How does a small protein grip a surface that mixes an exposed strand edge, greasy side chains and scattered charges? This site on 3-dehydroquinate dehydratase poses that problem: a binder must cover the oily parts while offering partners to the polar groups it takes away from water.

The target sequence is: MPKYLIIHGAGMNMRGKVQTEIFGTMTLPEYDRHIRAYAEELGVEIEIFASNTEGAIIDRLYAAVDQGFDGALFNPAGFSRGYPALTAAVSQVSFPVIEVHISNPVRRGPVSDTAQVSQGIVAGFGVVGYYVALRGLRDMRRA

The starting minibinder is: GLTQREVAQILRKSKDFPEALEKLAEYSKKAGDPDNDFLIYFYSKPDKKRYFLYFDPEYGYVYYQVFEDDDDSFDDFLRRFRRRR

The predicted pose of the binder on its target:
Amino acid sequence: MPKYLIIHGAGMNMRGKVQTEIFGTMTLPEYDRHIRAYAEELGVEIEIFASNTEGAIIDRLYAAVDQGFDGALFNPAGFSRGYPALTAAVSQVSFPVIEVHISNPVRRGPVSDTAQVSQGIVAGFGVVGYYVALRGLRDMRRA
Amino acid sequence: GLTQREVAQILRKSKDFPEALEKLAEYSKKAGDPDNDFLIYFYSKPDKKRYFLYFDPEYGYVYYQVFEDDDDSFDDFLRRFRRRR
């Protein structure tokens, strides 16, 4: 059974609580509930991690190298730009990292610094973007 | 454009991810929503292919393109894409 790490970047803990006119009304526990349901449907194992600390995200990524993960989904959120150490960590893990963005940031400029070193991007599908990304990781790991 | 529920349904009815992307492209074009703003990029190492699906709101149409791993045109495309946005 494939095992994936789901990482929520800076500010995701406040979704549904602040700036809802921009980020919507769905809270992080609600995102996680949908993501866990998608994982169950697809027959994959997940672990979810969230932090507002760059170093904690970096440490979690590096630890995952030795923990049998087959891939990761990362919504960088507030870590999208200006975090070269995080960008380096994403480039250095031995498993594919797919960025997931709830909205499509393309109209507002480049997607993120970490997207440049990720093996994929799914943006603009809301929470269903996690289903798309999990499906992509699962379906393409064997071919 | 396509609703989130419709996207999930297309994936559920598709045999694999490449078929899902082809159907997403087809149905997004038929939905006729120029404001349907999305992006999928996937690099498949086993297939040695890069899959790219996006809606360009400036031109109002959906692009679906598959690049071979060693195709220099993808790097040129990505640079133009990043510069435009």

Every structure and binding change here is a computer model's prediction, not a measurement. Each step applies substitutions to the incumbent, the best design so far. The binder has 85 residues, so higher numbers always mean target residues; lower ones are the binder's unless stated.

## Step 1: The paired strand

Tyr41 pairs backbones with Ile121 and lies against residues 119–121, while Asp47 grazes Met140 and Ala143. What does Tyr41→Trp/Asp47→Asn do?

Computed binding goes up, and both substitutions carry forward. Trp41 keeps the pairing and concentrates on Ile121, while Asn47 skims Met140. Elsewhere, Pro46 reaches Arg142, and Phe74 and Asp75 gain hydrogen bonds to Gln116. The larger ring may seat the binder better, though neither substitution is tested alone.

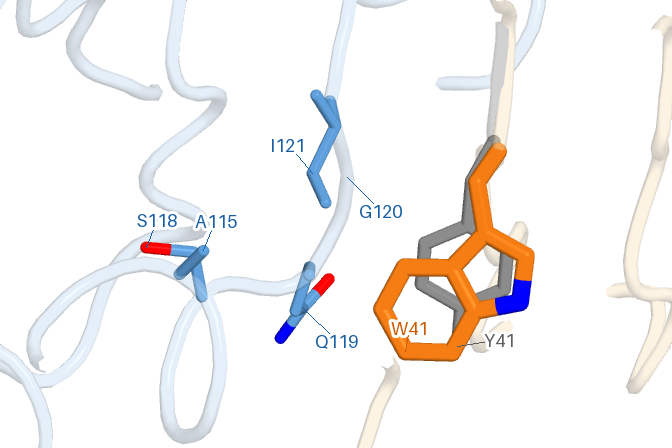
Tyr41→Trp is shown near Gln119, Gly120 and Ile121, with the old side chain gray, the new one orange and target residues blue. The close-ups each come from a single predicted structure, whose polar contacts are dashed; the description keeps to bonds found in a majority of the models.

## Step 2: Histidine against the helix

Phe17 nestles against Val132, Arg135, Gly136, Asp139 and Met140. Ile40 touches Phe125 and Val132, and Arg50 brushes Gln119. How does Phe17→His/Ile40→Leu/Arg50→Val fare?

Computed binding goes down sharply, and no reliable pose emerges. One plausible cause is that polar histidine poorly replaces a greasy ring.

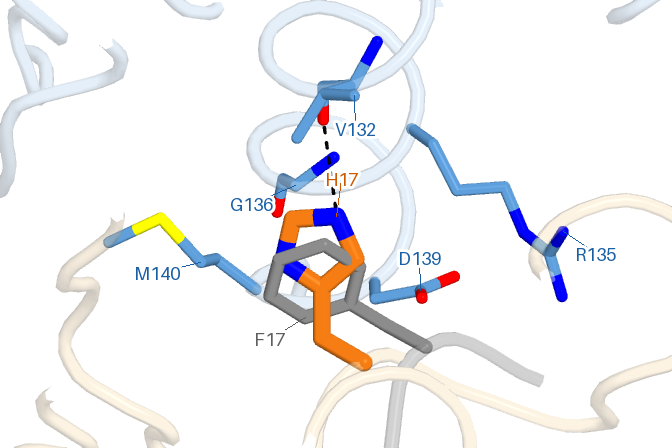
Phe17→His is shown among Val132, Gly136 and Met140.

## Step 3: Tryptophan and two acids

Ser14 hydrogen-bonds to Arg135, Phe38 covers Gly124 and Phe125, and Asp75 hydrogen-bonds to Gln116. What follows from Ser14→Asp/Phe38→Trp/Asp75→Glu?

Computed binding goes far down. Asp14 and Trp38 keep their partners, but Glu75 moves to Pro110 and Val111, and the binder's first helix sheds contacts. The extra bulk may shift the fit.

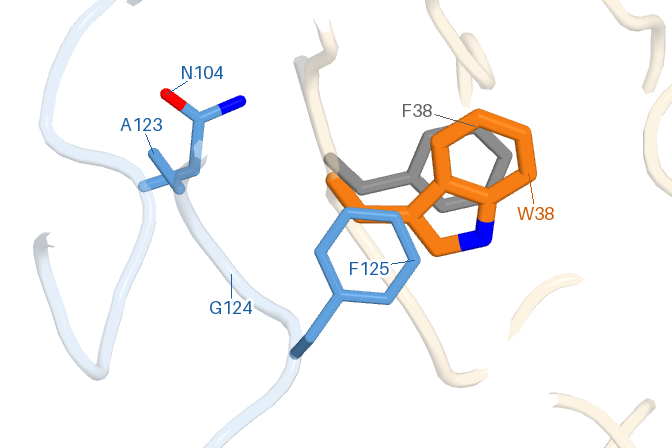
Phe38→Trp appears beside Gly124 and Phe125.

## Step 4: From ring to methyl

With Ser14 bonded to Arg135 and Phe38 over Gly124 and Phe125, what about Ser14→Leu/Phe38→Ala?

Computed binding goes down. Both positions keep their partners, but Val7 and Leu11 lose packing. A methyl group probably covers this patch less well than a ring.

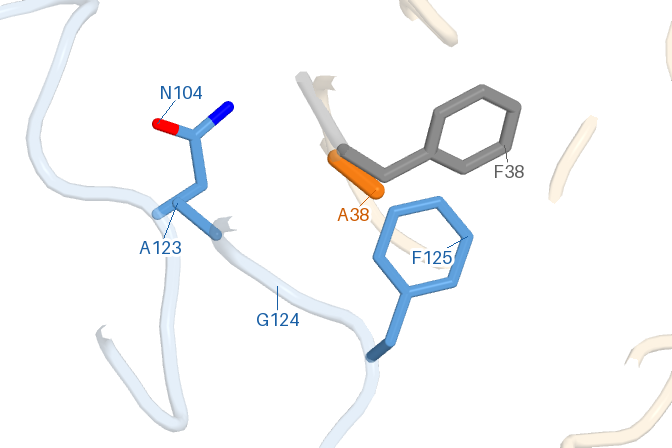
Phe38→Ala is drawn with Ala123, Gly124 and Phe125.

## Step 5: Three hydrophobic positions

Leu11 rests on Tyr131, Val132 and Arg135. Phe17 spans Val132 to Met140, and Phe38 covers Gly124 and Phe125. What does Leu11→Phe/Phe17→Tyr/Phe38→Leu bring?

It sends computed binding steeply down. Phe11 retains its neighbours, but Tyr17 loses Met140 and a hydrogen bond to Asp139, while Leu38 loses Gly124. Tyrosine's hydroxyl may be hard to accommodate here.

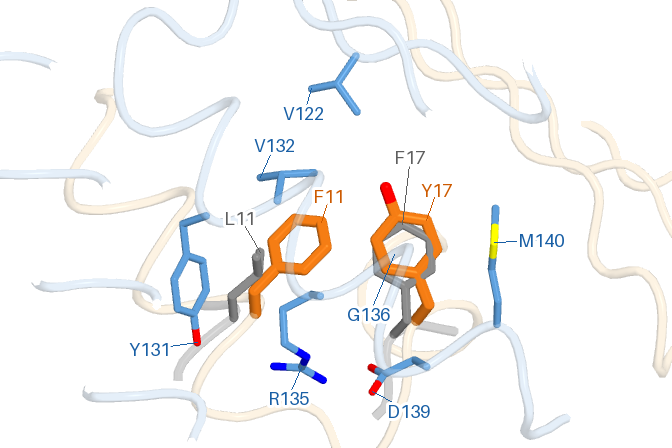
Phe17→Tyr/Leu11→Phe is shown along Tyr131, Val132, Arg135 and Met140.

## Step 6: A loop and the third helix

Pro46 touches Arg142, Phe74 sits among Val106, Val111 and Ile121, and Arg82 has no lasting partner. Where does Pro46→Ser/Phe74→Trp/Arg82→Tyr lead?

Computed binding goes down. Ser46 hydrogen-bonds to the backbone of Met140 and Ala143, and Tyr82 finds Val111, but Trp74 disengages. The new contacts apparently do not repay losing the ring from that hydrophobic cluster.

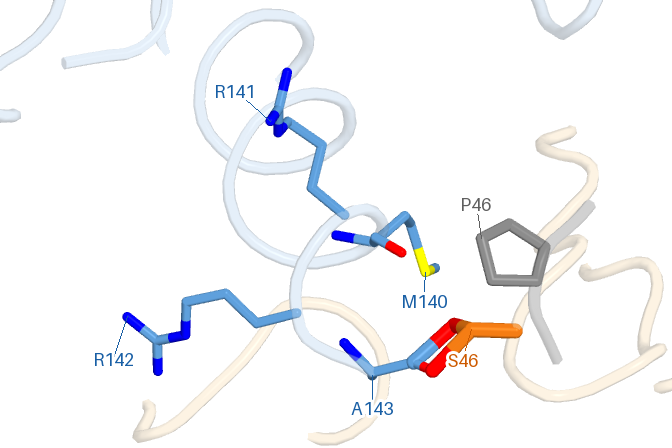
Pro46→Ser appears near Met140, Arg142 and Ala143.

## Step 7: Two charged residues

Arg12 forms a salt bridge with the target's Glu41 and leans on Tyr131, while Asp75 holds Gln116. What happens with Arg12→Tyr/Asp75→His?

Down goes computed binding, by a wide margin. Tyr12 only grazes Arg135, and His75 finds no stable partner. Giving up two polar attachments at once is the likely cost.

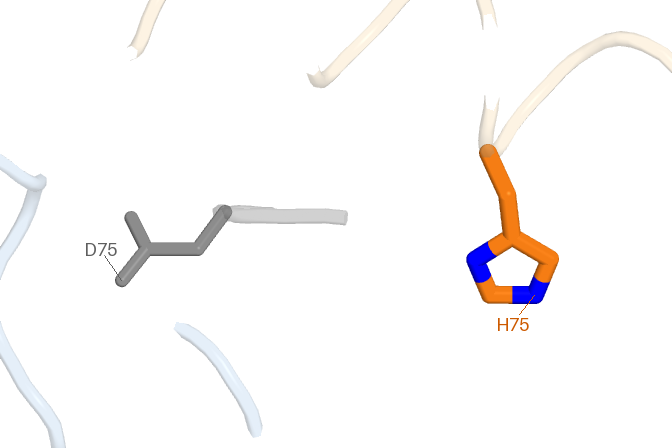
Asp75→His is shown with the old binder overlaid on the new pose and no target residue near enough to draw.

## Step 8: Along the first helix

Val7 touches Phe125 and Val128, and Leu11 meets Tyr131, Val132 and Arg135. Does Val7→Gln/Leu11→Ile matter?

Computed binding stays about level, and the incumbent remains. Gln7 keeps Phe125, while Ile11 keeps Tyr131 and the hydrogen bond to Arg135. Fresh contacts, Ala8 on Val128 and Leu24 on Phe125, may offset the lost packing.

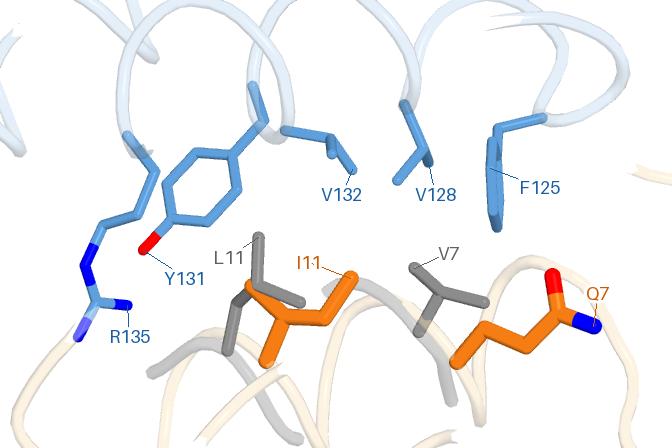
Val7→Gln/Leu11→Ile is drawn with Phe125, Val128 and Tyr131.

## Step 9: A hydroxyl and two oily groups

Phe38 lies on Gly124 and Phe125, Asp75 bonds to Gln116, and Arg82 is unengaged. How about Phe38→Tyr/Asp75→Phe/Arg82→Leu?

Computed binding goes down. Tyr38 keeps both neighbours, but neither Phe75 nor Leu82 settles on the target. The design seems to surrender hydrogen bonds without burying its new oily groups against the target.

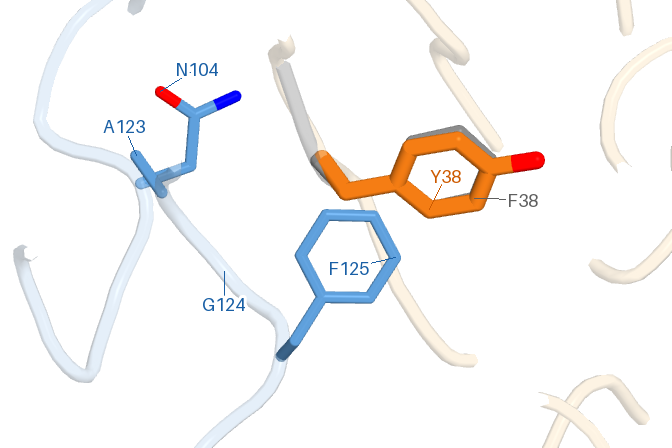
Phe38→Tyr appears near Asn104, Gly124 and Phe125.

## Step 10: Helix, loop and strand

Leu11 contacts Tyr131, Val132 and Arg135, Asp16 skims Arg135 and Asp139, and Tyr54 touches Val106. What comes of Leu11→Val/Asp16→Gln/Tyr54→Met?

The combination takes computed binding down. Val11 misses Val132, Gln16 stays peripheral, and Met54 leaves Val106. Thinner packing at two sites could explain the drop.

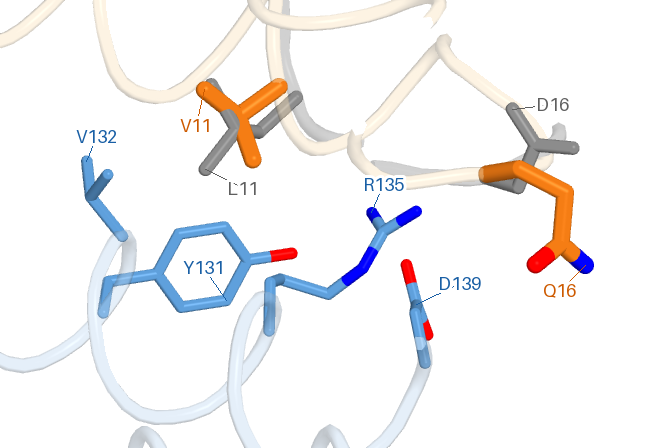
Leu11→Val/Asp16→Gln is shown with Tyr131, Val132, Arg135 and Asp139.

## Step 11: From aromatic to polar

Trp41 lies on Ile121. Phe42 fits among Ile98, Gly136, Leu137 and Met140, and Phe74 among Val106, Val111 and Ile121. What is the effect of Trp41→Gln/Phe42→Gln/Phe74→Asp?

Computed binding goes down heavily, and the binder can no longer be placed with confidence. Amides and a carboxylate are costly to strip of water, so they probably suit these oily patches poorly.

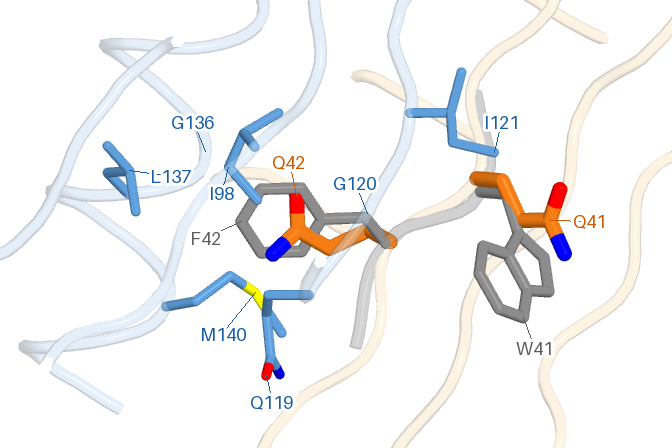
Trp41→Gln/Phe42→Gln is drawn near Ile98, Ile121, Leu137 and Met140.

## Step 12: The start of the second helix

Phe17 reaches from Val132 to Met140, which Pro18 also touches. How does Phe17→Trp/Pro18→Arg turn out?

Computed binding goes a long way down. Trp17 retains only Gly136 and Asp139, Arg18 has no steady partner, and Phe42 loses Leu137. The indole may be too large, or removing proline may reshape the helix's start.

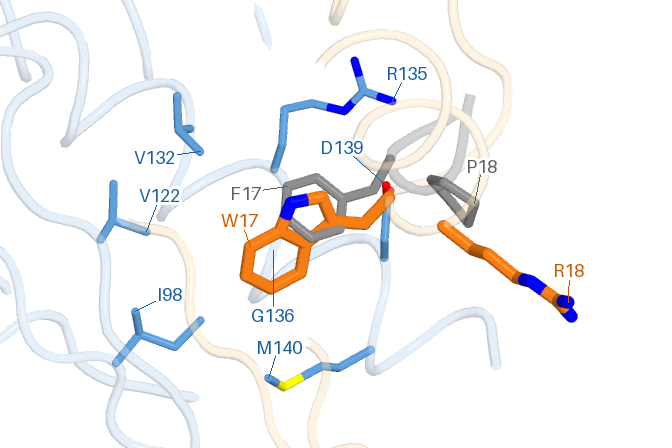
Phe17→Trp/Pro18→Arg appears beside Gly136, Asp139 and Met140.

## Step 13: Three loop positions

Lys15 has a backbone hydrogen bond with Arg135, Asn47 brushes Met140, and Asp71 makes no lasting contact. What does Lys15→Arg/Asn47→Ala/Asp71→Arg change?

Computed binding goes up, and all three join the incumbent. Arg15 merely grazes Arg135, Ala47 skims Met140 and Ala143, and Arg71 stays free. Asp16 now touches Asp139, while Phe74 loses its hydrogen bond to Gln116. These contacts do not explain the gain.

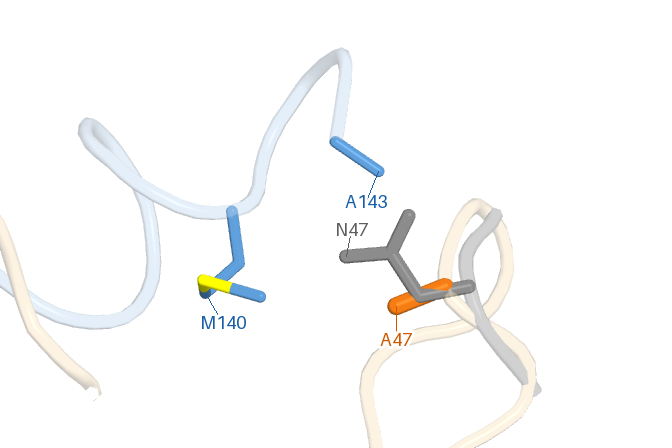
Asn47→Ala is shown with Met140 and Ala143.

## Step 14: Two smaller side chains

Ser14 has a backbone hydrogen bond with Arg135, and Asp75 both touches and bonds to Gln116. What about Ser14→Ala/Asp75→Ser?

Computed binding goes down sharply. Ala14 preserves its bond, but Ser75 only brushes Pro110 and Gln116, and Asp16 leaves Asp139. Serine may lack the reach or charge to hold Gln116.

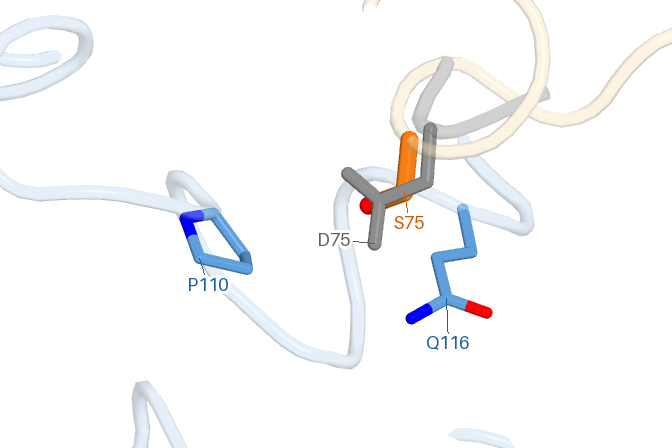
Asp75→Ser is drawn near Pro110 and Gln116.

## Step 15: An isomer and an acid

Leu11 sits on Tyr131, Val132 and Arg135, and Pro57 against Arg107. How does Leu11→Ile/Pro57→Glu do?

It drives computed binding far down. Ile11 keeps its partners, while Glu57 scarcely reaches Arg107 despite their opposite charges. Since isoleucine is tolerated in step 8, suspicion falls on replacing proline, although the backgrounds differ.

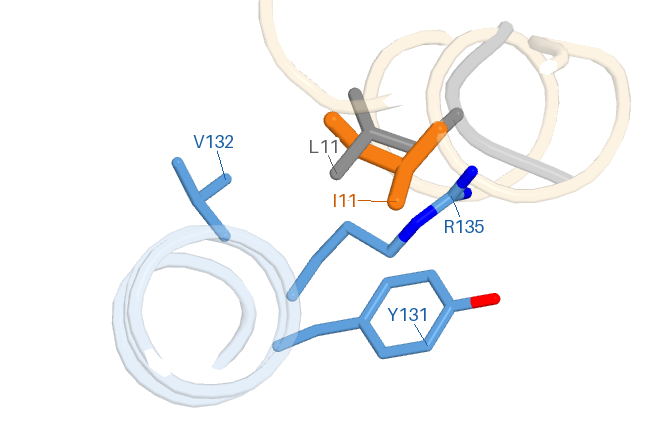
Leu11→Ile appears against Tyr131, Val132 and Arg135.

## Step 16: Glycine and leucine

Pro46 rests on Arg142 and Ala143, and Phe74 on Val106, Val111 and Ile121. What results from Pro46→Gly/Phe74→Leu?

Computed binding goes down. Gly46 just grazes Ala143, and Leu74 loses Val106, though it gains a backbone hydrogen bond with Gln116. A looser loop and a less filled cluster may both contribute.

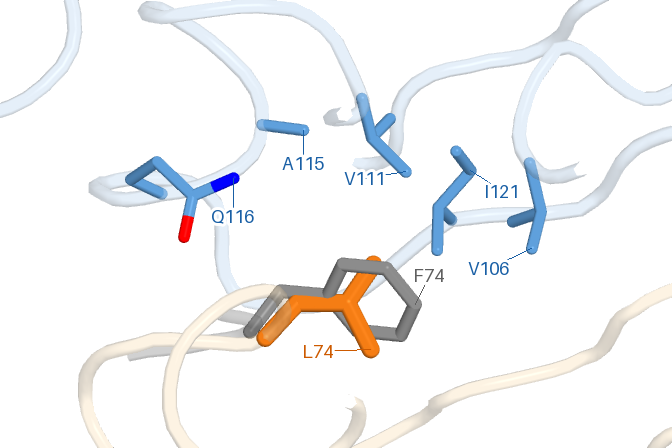
Phe74→Leu is shown among Val106, Val111 and Ile121.

## Step 17: Flexible chains on the strand

Phe42 contacts Ile98, Gly136, Leu137 and Met140, Tyr43 pairs backbones with Gln119, and Asp76 has no regular partner. What happens with Phe42→Met/Tyr43→Lys/Asp76→Glu?

Computed binding goes steeply down. Lys43 maintains the pairing and Glu76 stays free, but Met42 misses Leu137, and Arg50 loses its hydrogen bond to Gln119. Methionine probably fills this hollow less well than a rigid ring.

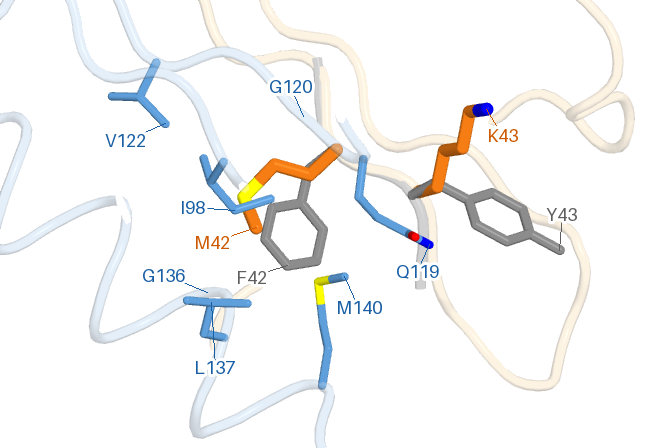
Phe42→Met/Tyr43→Lys is drawn with Ile98, Gln119, Leu137 and Met140.

## What this target wants

The best design comes from step 13 and carries Lys15→Arg/Tyr41→Trp/Asp47→Ala/Asp71→Arg relative to the start.

Its sequence is: GLTQREVAQILRKSRDFPEALEKLAEYSKKAGDPDNDFLIWFYSKPAKKRYFLYFDPEYGYVYYQVFEDDRDSFDDFLRRFRRRR

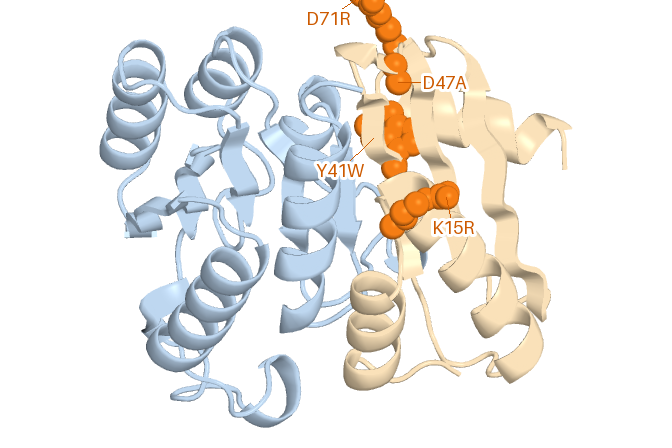
The final complex shows the target in pale blue and the binder in pale orange, with side chains that differ from the start as orange spheres.

The predictions favor a binder strand whose residues 39, 41 and 43 pair backbones with Ala123, Ile121 and Gln119, flanked by closely fitted hydrophobic groups. Because substitutions always come in combinations, preferences at single positions remain inferences.

Phenylalanine is favored at four places: 17 against the helix around Gly136, 38 over Gly124 and Phe125, 42 beside Ile98 and Leu137, and 74 among Val106, Val111 and Ile121. Tryptophan suits 41, and leucine suits 11, where isoleucine can be tolerated. Around this core, the model prefers Asp75 bonding to Gln116, Arg12 pairing with the target's Glu41, and prolines at 18, 46 and 57.

The predictions argue against resizing those phenylalanines, making them polar, or replacing Asp75, even with glutamate. Lightly engaged loop positions such as 15, 47 and 71 look like safer places to explore.